# Fitting a minibinder to a DUF2487 domain

A surface that mixes exposed hydrocarbon with charged groups poses a familiar problem: a binder must cover the greasy parts without burying a charge that has no partner. This site, on a DUF2487 domain-containing protein from Bacillaceae, is such a surface. A strand presents tryptophan and leucines, while the surrounding helices add further nonpolar side chains among acidic and basic ones.

Target sequence: MQWNKQDLGQYLTAEEYIDTLLIPLVPISLATGEDMVKGAGQMETTNIFVKEMEKQYKGRIFLLPIYSYLSSPDLEAEAVRLNKWVENACQRPFRHVFFFTFDHQWKKQERLLSGNLLWLPSIKADDIQSKETKAVVNDQVSQLTELIKSYW

Starting binder, 87 residues: SELNREIVREVNAALRFARRVLREYKVSKKTRKRINKIIKETEKYLNKFLDLTADGDYDEDAANDALYTAYLKAKLLRVVAQKVVNQ

In silico complex, binder last:
Amino acid sequence: MQWNKQDLGQYLTAEEYIDTLLIPLVPISLATGEDMVKGAGQMETTNIFVKEMEKQYKGRIFLLPIYSYLSSPDLEAEAVRLNKWVENACQRPFRHVFFFTFDHQWKKQERLLSGNLLWLPSIKADDIQSKETKAVVNDQVSQLTELIKSYW
Amino acid sequence: SELNREIVREVNAALRFARRVLREYKVSKKTRKRINKIIKETEKYLNKFLDLTADGDYDEDAANDALYTAYLKAKLLRVVAQKVVNQ
């Protein structure tokens, strides 16, 4: 299930079966033009990963829109806000909460989050749409979804 | 790199943890087989990374793919082994 009217119509008829919340996390930096381009590429790659992860378990994963924040070595304020989102989501029958990110700062500060962090080092890809890159992405998505399944 | 060394440390820590669980806890035949399979796969990809980066002619993309695969399998290994501890 994704965040749109059609999917929400289906979700509301079968909430107890769609028990796994997936929240993508993407940092934004405006410090340099190089940082801006790198961050945009990371957002595009994040979207590809989480959409493929949701596709594999469409009947059980609820994918939220990307949560974007300013890049920072200190994520305490963002963790407080995200934990409030998780608390609000607990009004629905979600049994599992995952955050997905390439941001290494979340890996360092994983204990601040009220959920399970799925962190992966960034993929270096000249063409994210190439056949070779798609094969790597599909393999890594398969392993990420196996990890999610291990909590079920 | 510093990030890669951090990942290697985490993979090795997960392998040590899982092996300790197999020694010190009561583990069903099914669960023992599953944990041993994940250990073998984790070591396979970790060793592939180490072999690729030991050569002077290494494919950075292939080395990173092997290491990230080992990392994800190590995360799975820790979850499966922790369930034994928590039972």

The structures here are computational estimates, as is every gain, loss or lack of change in binding.

The binder engages through helices 1 and 3. Helix 1 faces the target's His104, Lys107 and Trp119, while helix 3 runs past Trp119 and Pro121 and along the target helix bearing Val136, Leu147 and Tyr151. Each mutant is built from, and compared with, the best design so far, which I call the working design. Substitutions always refer to the binder.

## Charged side chains and the Leu147 surface

The first mutant combines p.Glu60Tyr and p.Lys75Arg, and its predicted affinity stays level with the starting design. Both sit in helix 3. Tyr60 gives up the glutamate's salt bridge to the target's Lys124 and finds no lasting replacement. Arg75 keeps the lysine's contact with the target's Leu147 and adds a hydrogen bond to the Leu117 backbone. The effects may cancel, or both may be small. Neither substitution is kept.

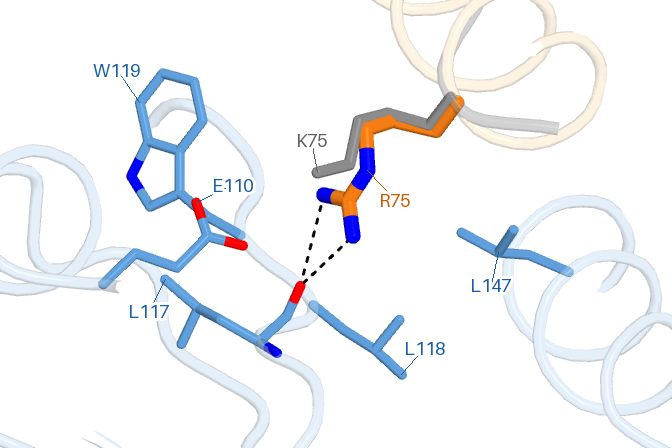
Position 75 in p.Lys75Arg beside the target's Glu110, Leu117, Trp119 and Leu147, with the old side chain gray, the new one orange and target residues blue. These views use one predicted model apiece and draw its polar contacts as dashes; the text counts only contacts that most of the models share.

With p.Glu10Gln and p.Lys73Phe, the binder is predicted to hold the target far less tightly. Glu10, in helix 1, forms a salt bridge with the target's Lys107, whereas Lys73, in helix 3, only grazes Gln143. The mutant cannot be placed reliably on the target, so there are no new contacts to read. Removing the charge opposite Lys107 is a plausible cause, though the phenylalanine could contribute.

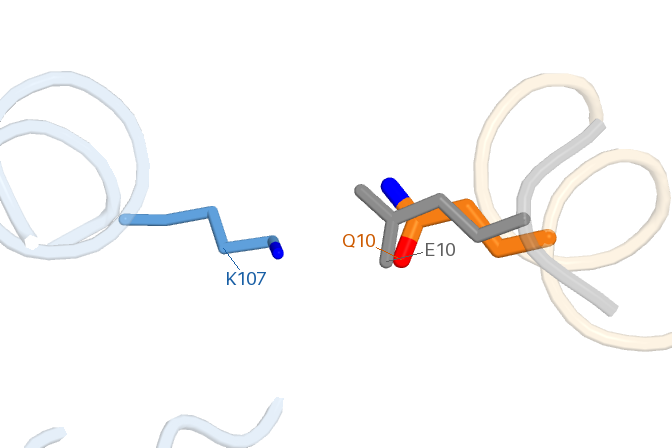
The p.Glu10Gln substitution with the target's Lys107.

The mutant carrying p.Lys75Val and p.Leu76Tyr is modelled as an equally good binder. Val75 still reaches the target's Leu147. Tyr76 also keeps Leu147, exchanging Glu146 for Ser150, and the binder's Ile7 picks up Pro121. Leu147 thus stays covered by quite different shapes, which may explain the tie. The starting design remains in place.

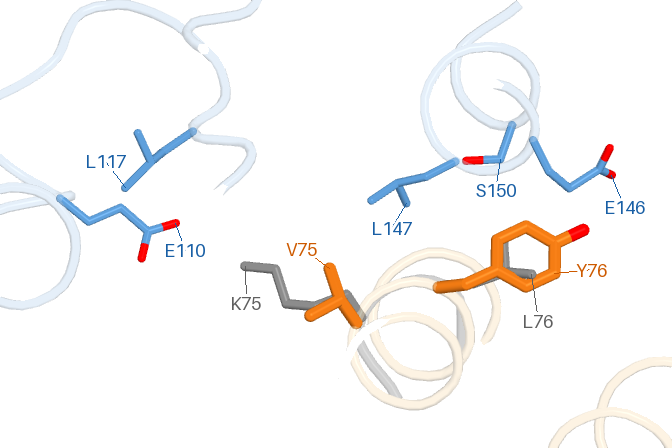
The p.Leu76Tyr and p.Lys75Val pair near the target's Leu117, Glu146, Leu147 and Ser150.

## Helix 3 along the target helix

On its own, p.Asp65Leu boosts predicted binding. Both aspartate and leucine lie against the target's Val136, so the partner is unchanged and the difference is probably chemical. A carboxylate pays to shed water beside a valine and gets nothing back, whereas leucine buries hydrocarbon against hydrocarbon. Leu65 enters the working design.

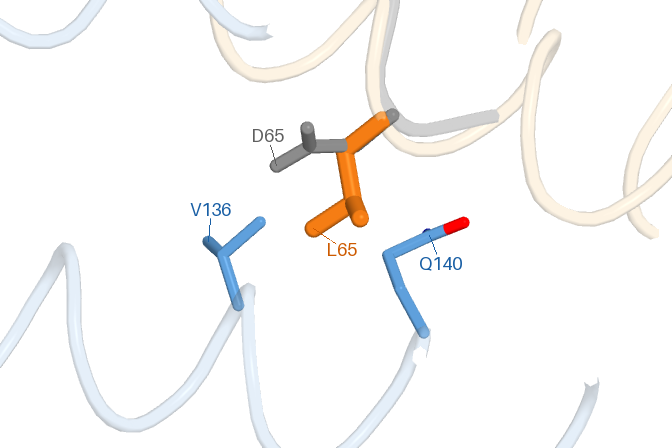
The p.Asp65Leu substitution beside the target's Val136 and Gln140.

After p.Leu72Ser, computed affinity sinks far below that of the working design. Leu72 nestles among the target's Leu120, Gln143 and Leu144, spanning strand and helix. Serine merely brushes Leu120, Gln140 and Gln143. I infer that this hollow needs nonpolar bulk, which a short hydroxyl-bearing side chain cannot supply. The leucine stays.

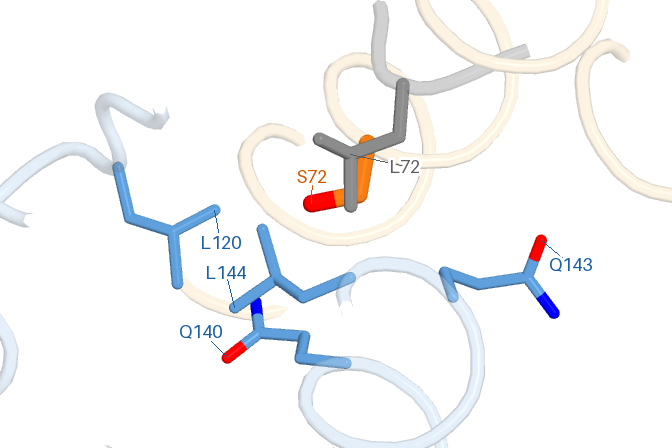
The p.Leu72Ser substitution among the target's Leu120, Gln140, Gln143 and Leu144.

The p.Lys83Met mutant is expected to bind about as tightly as the working design. Near the end of helix 3, Lys83 donates a hydrogen bond to the backbone of the target's Ser150. Methionine cannot, and makes only glancing contact. A bond at the rim competes with water, so it probably adds little. The substitution is not retained.

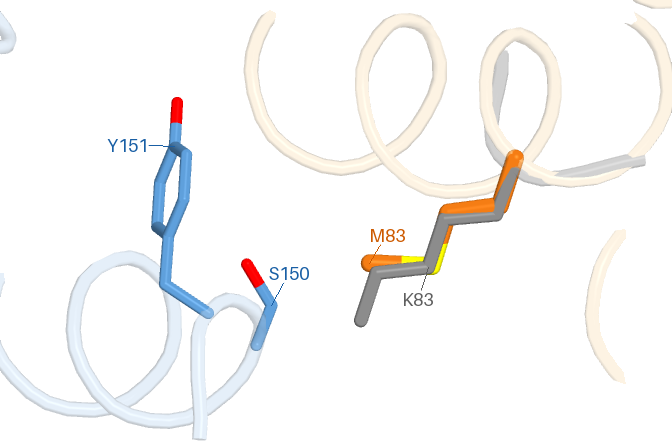
The p.Lys83Met substitution next to the target's Ser150 and Tyr151.

## Around the Trp119 strand

Against the working design, the mutant with p.Leu3Ile and p.Lys75Arg is predicted to be the stronger binder. In helix 1, Ile3 meets the target's His104 and Trp119 just as leucine does. Arg75 again adds a hydrogen bond to the Leu117 backbone while resting on Leu147. The guanidinium's reach or the isoleucine's shape could be responsible, but arginine's earlier appearance with Tyr60 gave only a tie, and neither is tested alone. Both are carried forward.

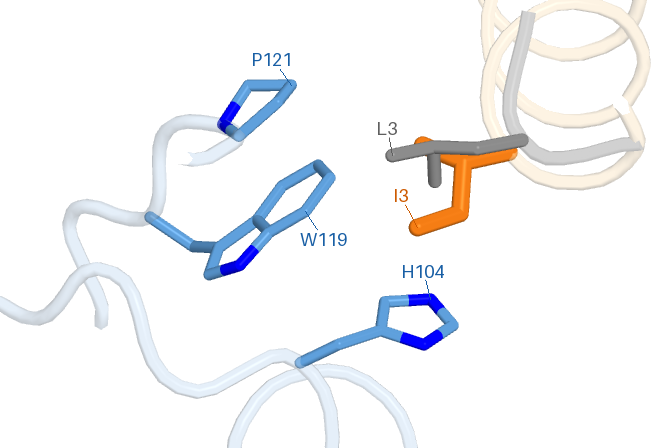
The p.Leu3Ile substitution beside the target's His104, Trp119 and Pro121.

Combining p.Leu65Tyr with p.Arg75His leaves predicted binding essentially unaltered. Tyr65 keeps the target's Val136 and adds a hydrogen bond to Asp139. His75 stays on Leu147 but bonds to Tyr151 in place of the Leu117 backbone, and the binder's Glu6 loses its salt bridge to Lys107. Gains and losses may balance, and the tyrosine ring presumably covers Val136 adequately. The working design is unchanged.

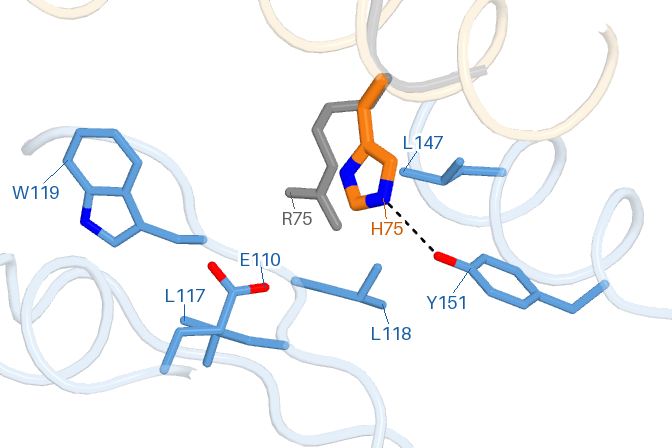
The p.Arg75His substitution among the target's Glu110, Leu117, Leu147 and Tyr151.

With p.Ile7Val and p.Leu72Thr, modelled affinity drops steeply. Both shorten a side chain facing the strand. Val7 retains the target's Trp119 but no longer reaches Pro121, while Thr72 retains Gln143 and Leu144 but loses Leu120. The hydrogen bond from the binder's Glu6 to His104 also disappears. Given the serine result, I suspect an underfilled hollow at position 72, although Val7 may share the blame.

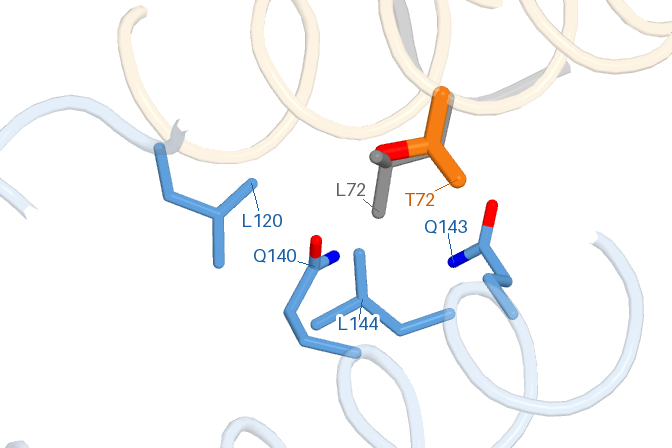
The p.Leu72Thr substitution with the target's Leu120, Gln140, Gln143 and Leu144.

The mutant bearing p.Tyr68Val and p.Arg75Lys is predicted to bind about as well as the working design. Val68, in helix 3, preserves the tyrosine's contact with the target's Pro121 and also touches Gln140. Lys75 keeps Leu147 but drops the bond to Leu117. In this background, neither the aromatic ring nor that bond appears indispensable. Tyr68 and Arg75 remain.

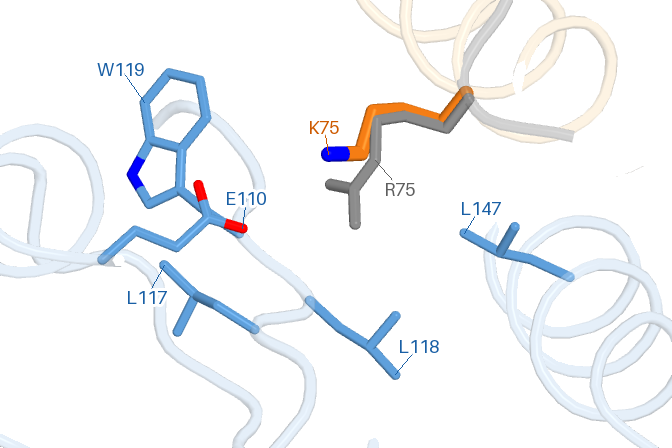
The p.Arg75Lys substitution near the target's Glu110, Leu117, Trp119 and Leu147.

## The margins

Next comes p.Glu24Asp, which is modelled as an equally good binder. This helix 1 position makes no persistent contact with the target in either form. Shortening a side chain away from the interface while preserving its charge would be expected to do little, and it is not adopted.

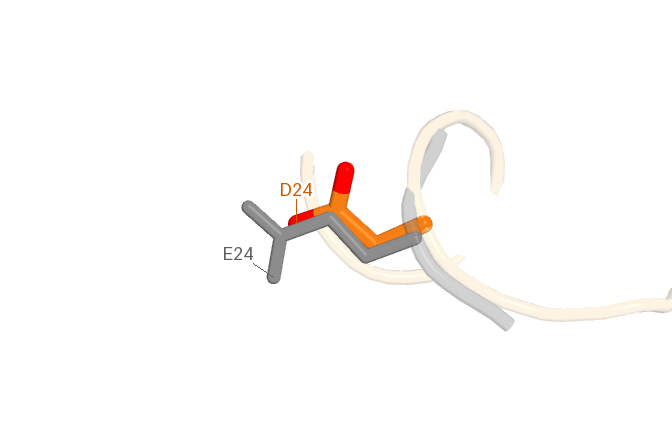
The p.Glu24Asp substitution, with no target residue near enough to be drawn.

The p.Asp61Val substitution does not appreciably alter predicted binding. Asp61, early in helix 3, only skims the target's Lys124, and valine has no stable partner at all. Unlike Leu65, this new hydrophobic side chain apparently finds nothing to cover. The aspartate is kept.

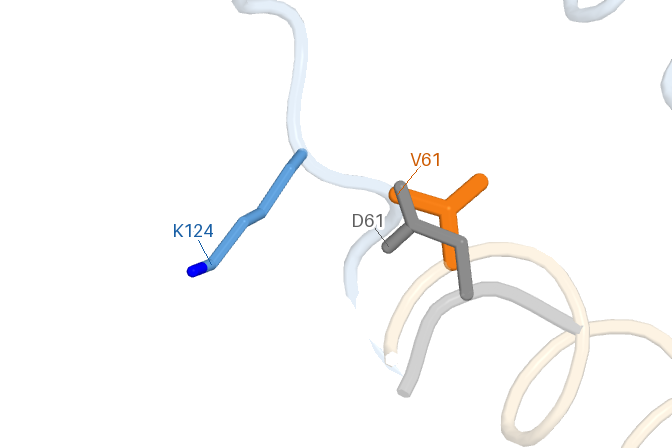
The p.Asp61Val substitution and the target's Lys124.

## Lys107 and the aromatic contacts

Together, p.Glu10Gln and p.Arg75Lys send predicted affinity far below the working design's. Gln10 still hydrogen-bonds to the target's Lys107, but the salt bridge is gone, as is the one from the binder's Glu6. Lys75 keeps Leu147, loses Leu117 and puts its positive charge close to Lys107. Since Lys75 is tolerated elsewhere and both Gln10 mutants fare badly, the missing carboxylate is the likelier cause, perhaps aggravated by repulsion.

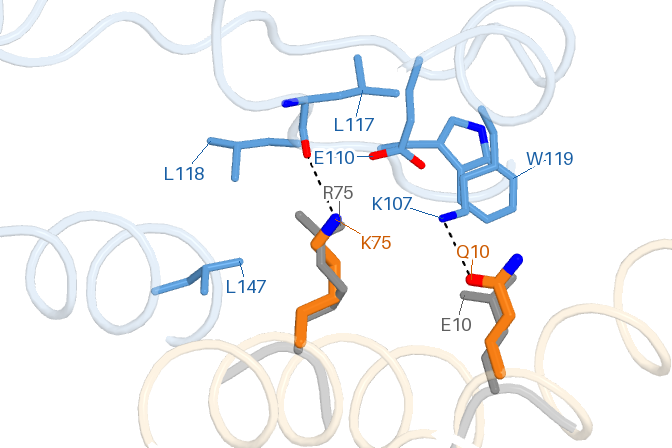
The p.Arg75Lys and p.Glu10Gln pair with the target's Lys107, Glu110, Leu117 and Leu147.

The mutant with p.Tyr71Phe and p.Leu76Ile is predicted to bind more tightly than the working design. Both helix 3 residues keep their target partners: Lys107 and Trp119 for Phe71, Glu146 and Leu147 for Ile76. The binder's Arg75, however, trades its Leu117 hydrogen bond for a salt bridge with Glu110, despite coming near Lys107. That new pairing, the removal of a hydroxyl or a better fit at position 76 might each help, and they cannot be separated here. Both substitutions join the working design.

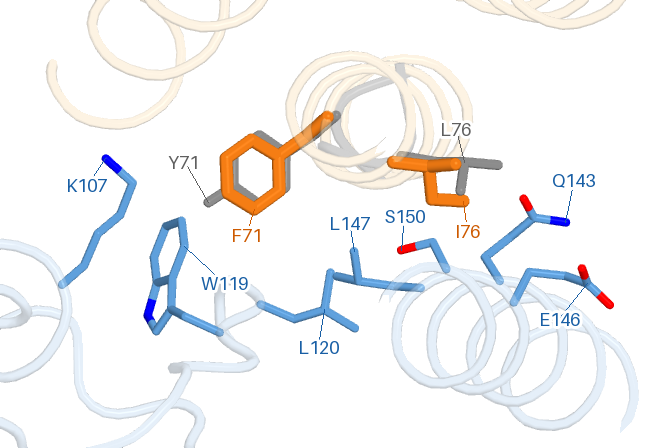
The p.Leu76Ile and p.Tyr71Phe pair beside the target's Lys107, Trp119, Glu146 and Leu147.

With p.Tyr68Leu and p.Arg75Leu, the mutant is modelled as much the weaker binder. Leu68 touches the target's Pro121 and Gln140, as valine does. Leu75 keeps Leu147 but cannot pair with Glu110. Elsewhere, the binder's Glu6 and Phe71 lose their respective salt bridge and packing with Lys107, and Leu65 leaves Val136. Valine is tolerated at each position in earlier backgrounds, so neither leucine is an obvious culprit. Losing the newly formed Glu110 bridge may matter, or the pair may unsettle the whole fit.

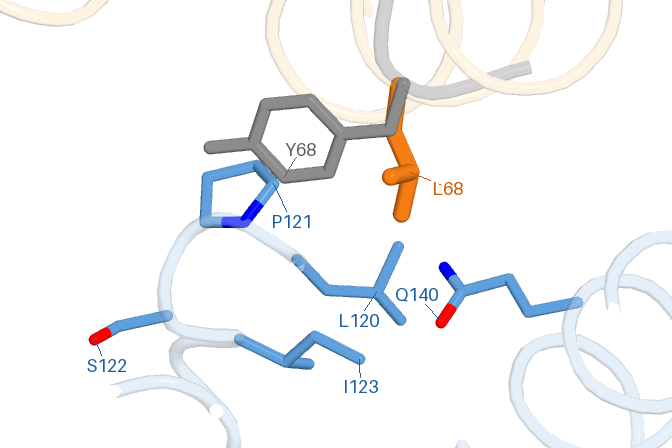
The p.Tyr68Leu substitution near the target's Leu120, Pro121, Ser122 and Gln140.

By itself, p.Glu6Arg sharply reduces predicted binding. Glu6, in helix 1, leans on the target's His104, hydrogen-bonds to it and forms a salt bridge with Lys107. Arginine keeps only the hydrogen bond. The binder's Phe71 also parts from Lys107, and Arg75 returns from Glu110 to the Leu117 backbone. The Glu6 bridge lapses without a net penalty in the Tyr65/His75 mutant, so placing a positive charge by this basic patch probably costs more than simply losing the bridge.

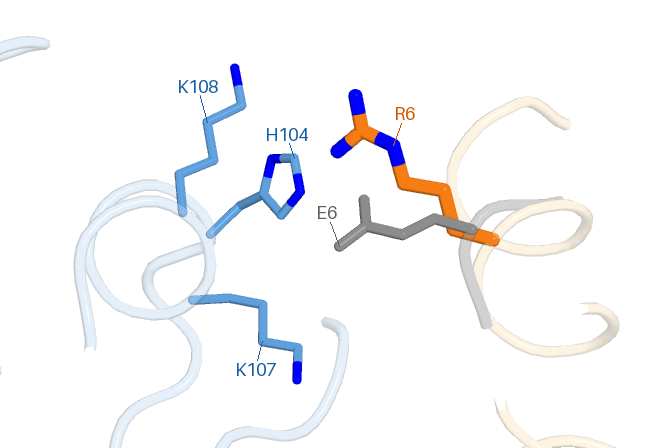
The p.Glu6Arg substitution facing the target's His104, Lys107 and Lys108.

With p.Phe71Leu and p.Val79Tyr, computed affinity falls far beneath the working design's. Leu71 retains the target's Trp119 but loses Lys107. Tyr79 meets Ser150 and Tyr151, as valine does, and the binder's Ile76 gains Ser150. Yet Ile3 leaves His104, Leu65 leaves Val136, and Lys83 loses its backbone bond. Such scattered losses suggest that the binder shifts, either for want of the ring at 71 or because tyrosine is too bulky at 79.

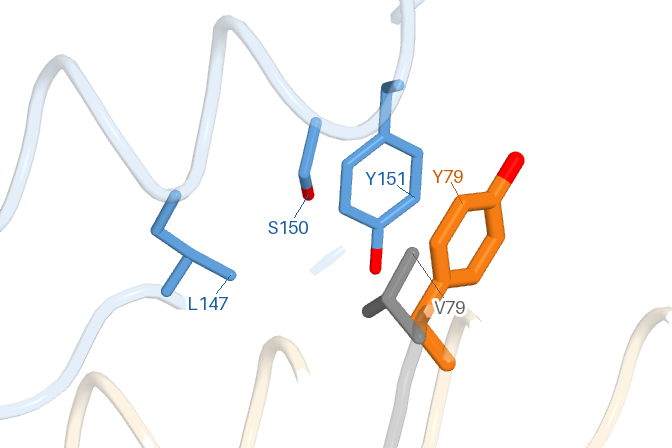
The p.Val79Tyr substitution beside the target's Leu147, Ser150 and Tyr151.

## What the site asks of a binder

The best design overall carries p.Leu3Ile, p.Asp65Leu, p.Tyr71Phe, p.Lys75Arg and p.Leu76Ile. It is predicted to bind far better than the starting design, and its interface is modelled with confidence.

Final sequence: SEINREIVREVNAALRFARRVLREYKVSKKTRKRINKIIKETEKYLNKFLDLTADGDYDEDAANLALYTAFLKARILRVVAQKVVNQ

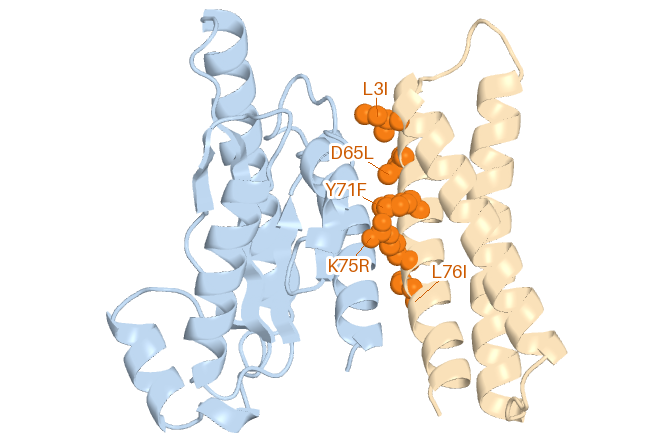
The whole final complex, with the target pale blue, the binder pale orange and side chains that differ from the start shown as orange spheres.

The predictions favor a well-filled nonpolar core. Binder position 72 needs leucine-like bulk against the target's Leu120 and Leu144, and position 65 does better with leucine or, apparently, tyrosine over Val136 than with aspartate. Isoleucines at 3 and 7 and a phenylalanine at 71 cover Trp119, while Ile76 and Val79 follow the target helix from Leu147 to Tyr151, although none of these is tested alone.

They also favor acidic residues at binder positions 6 and 10, opposite the target's Lys107. Arginine suits position 75, where it can cover Leu147 and reach Glu110, though other residues tie in some backgrounds. Binder positions 24, 61 and 83 look permissive.

The changes to avoid, on these predictions, are a small polar residue at 72, a positive charge at 6 and probably a neutral one at 10. Leucines at 68 and 75 together, or Leu71 with Tyr79, are also disfavored.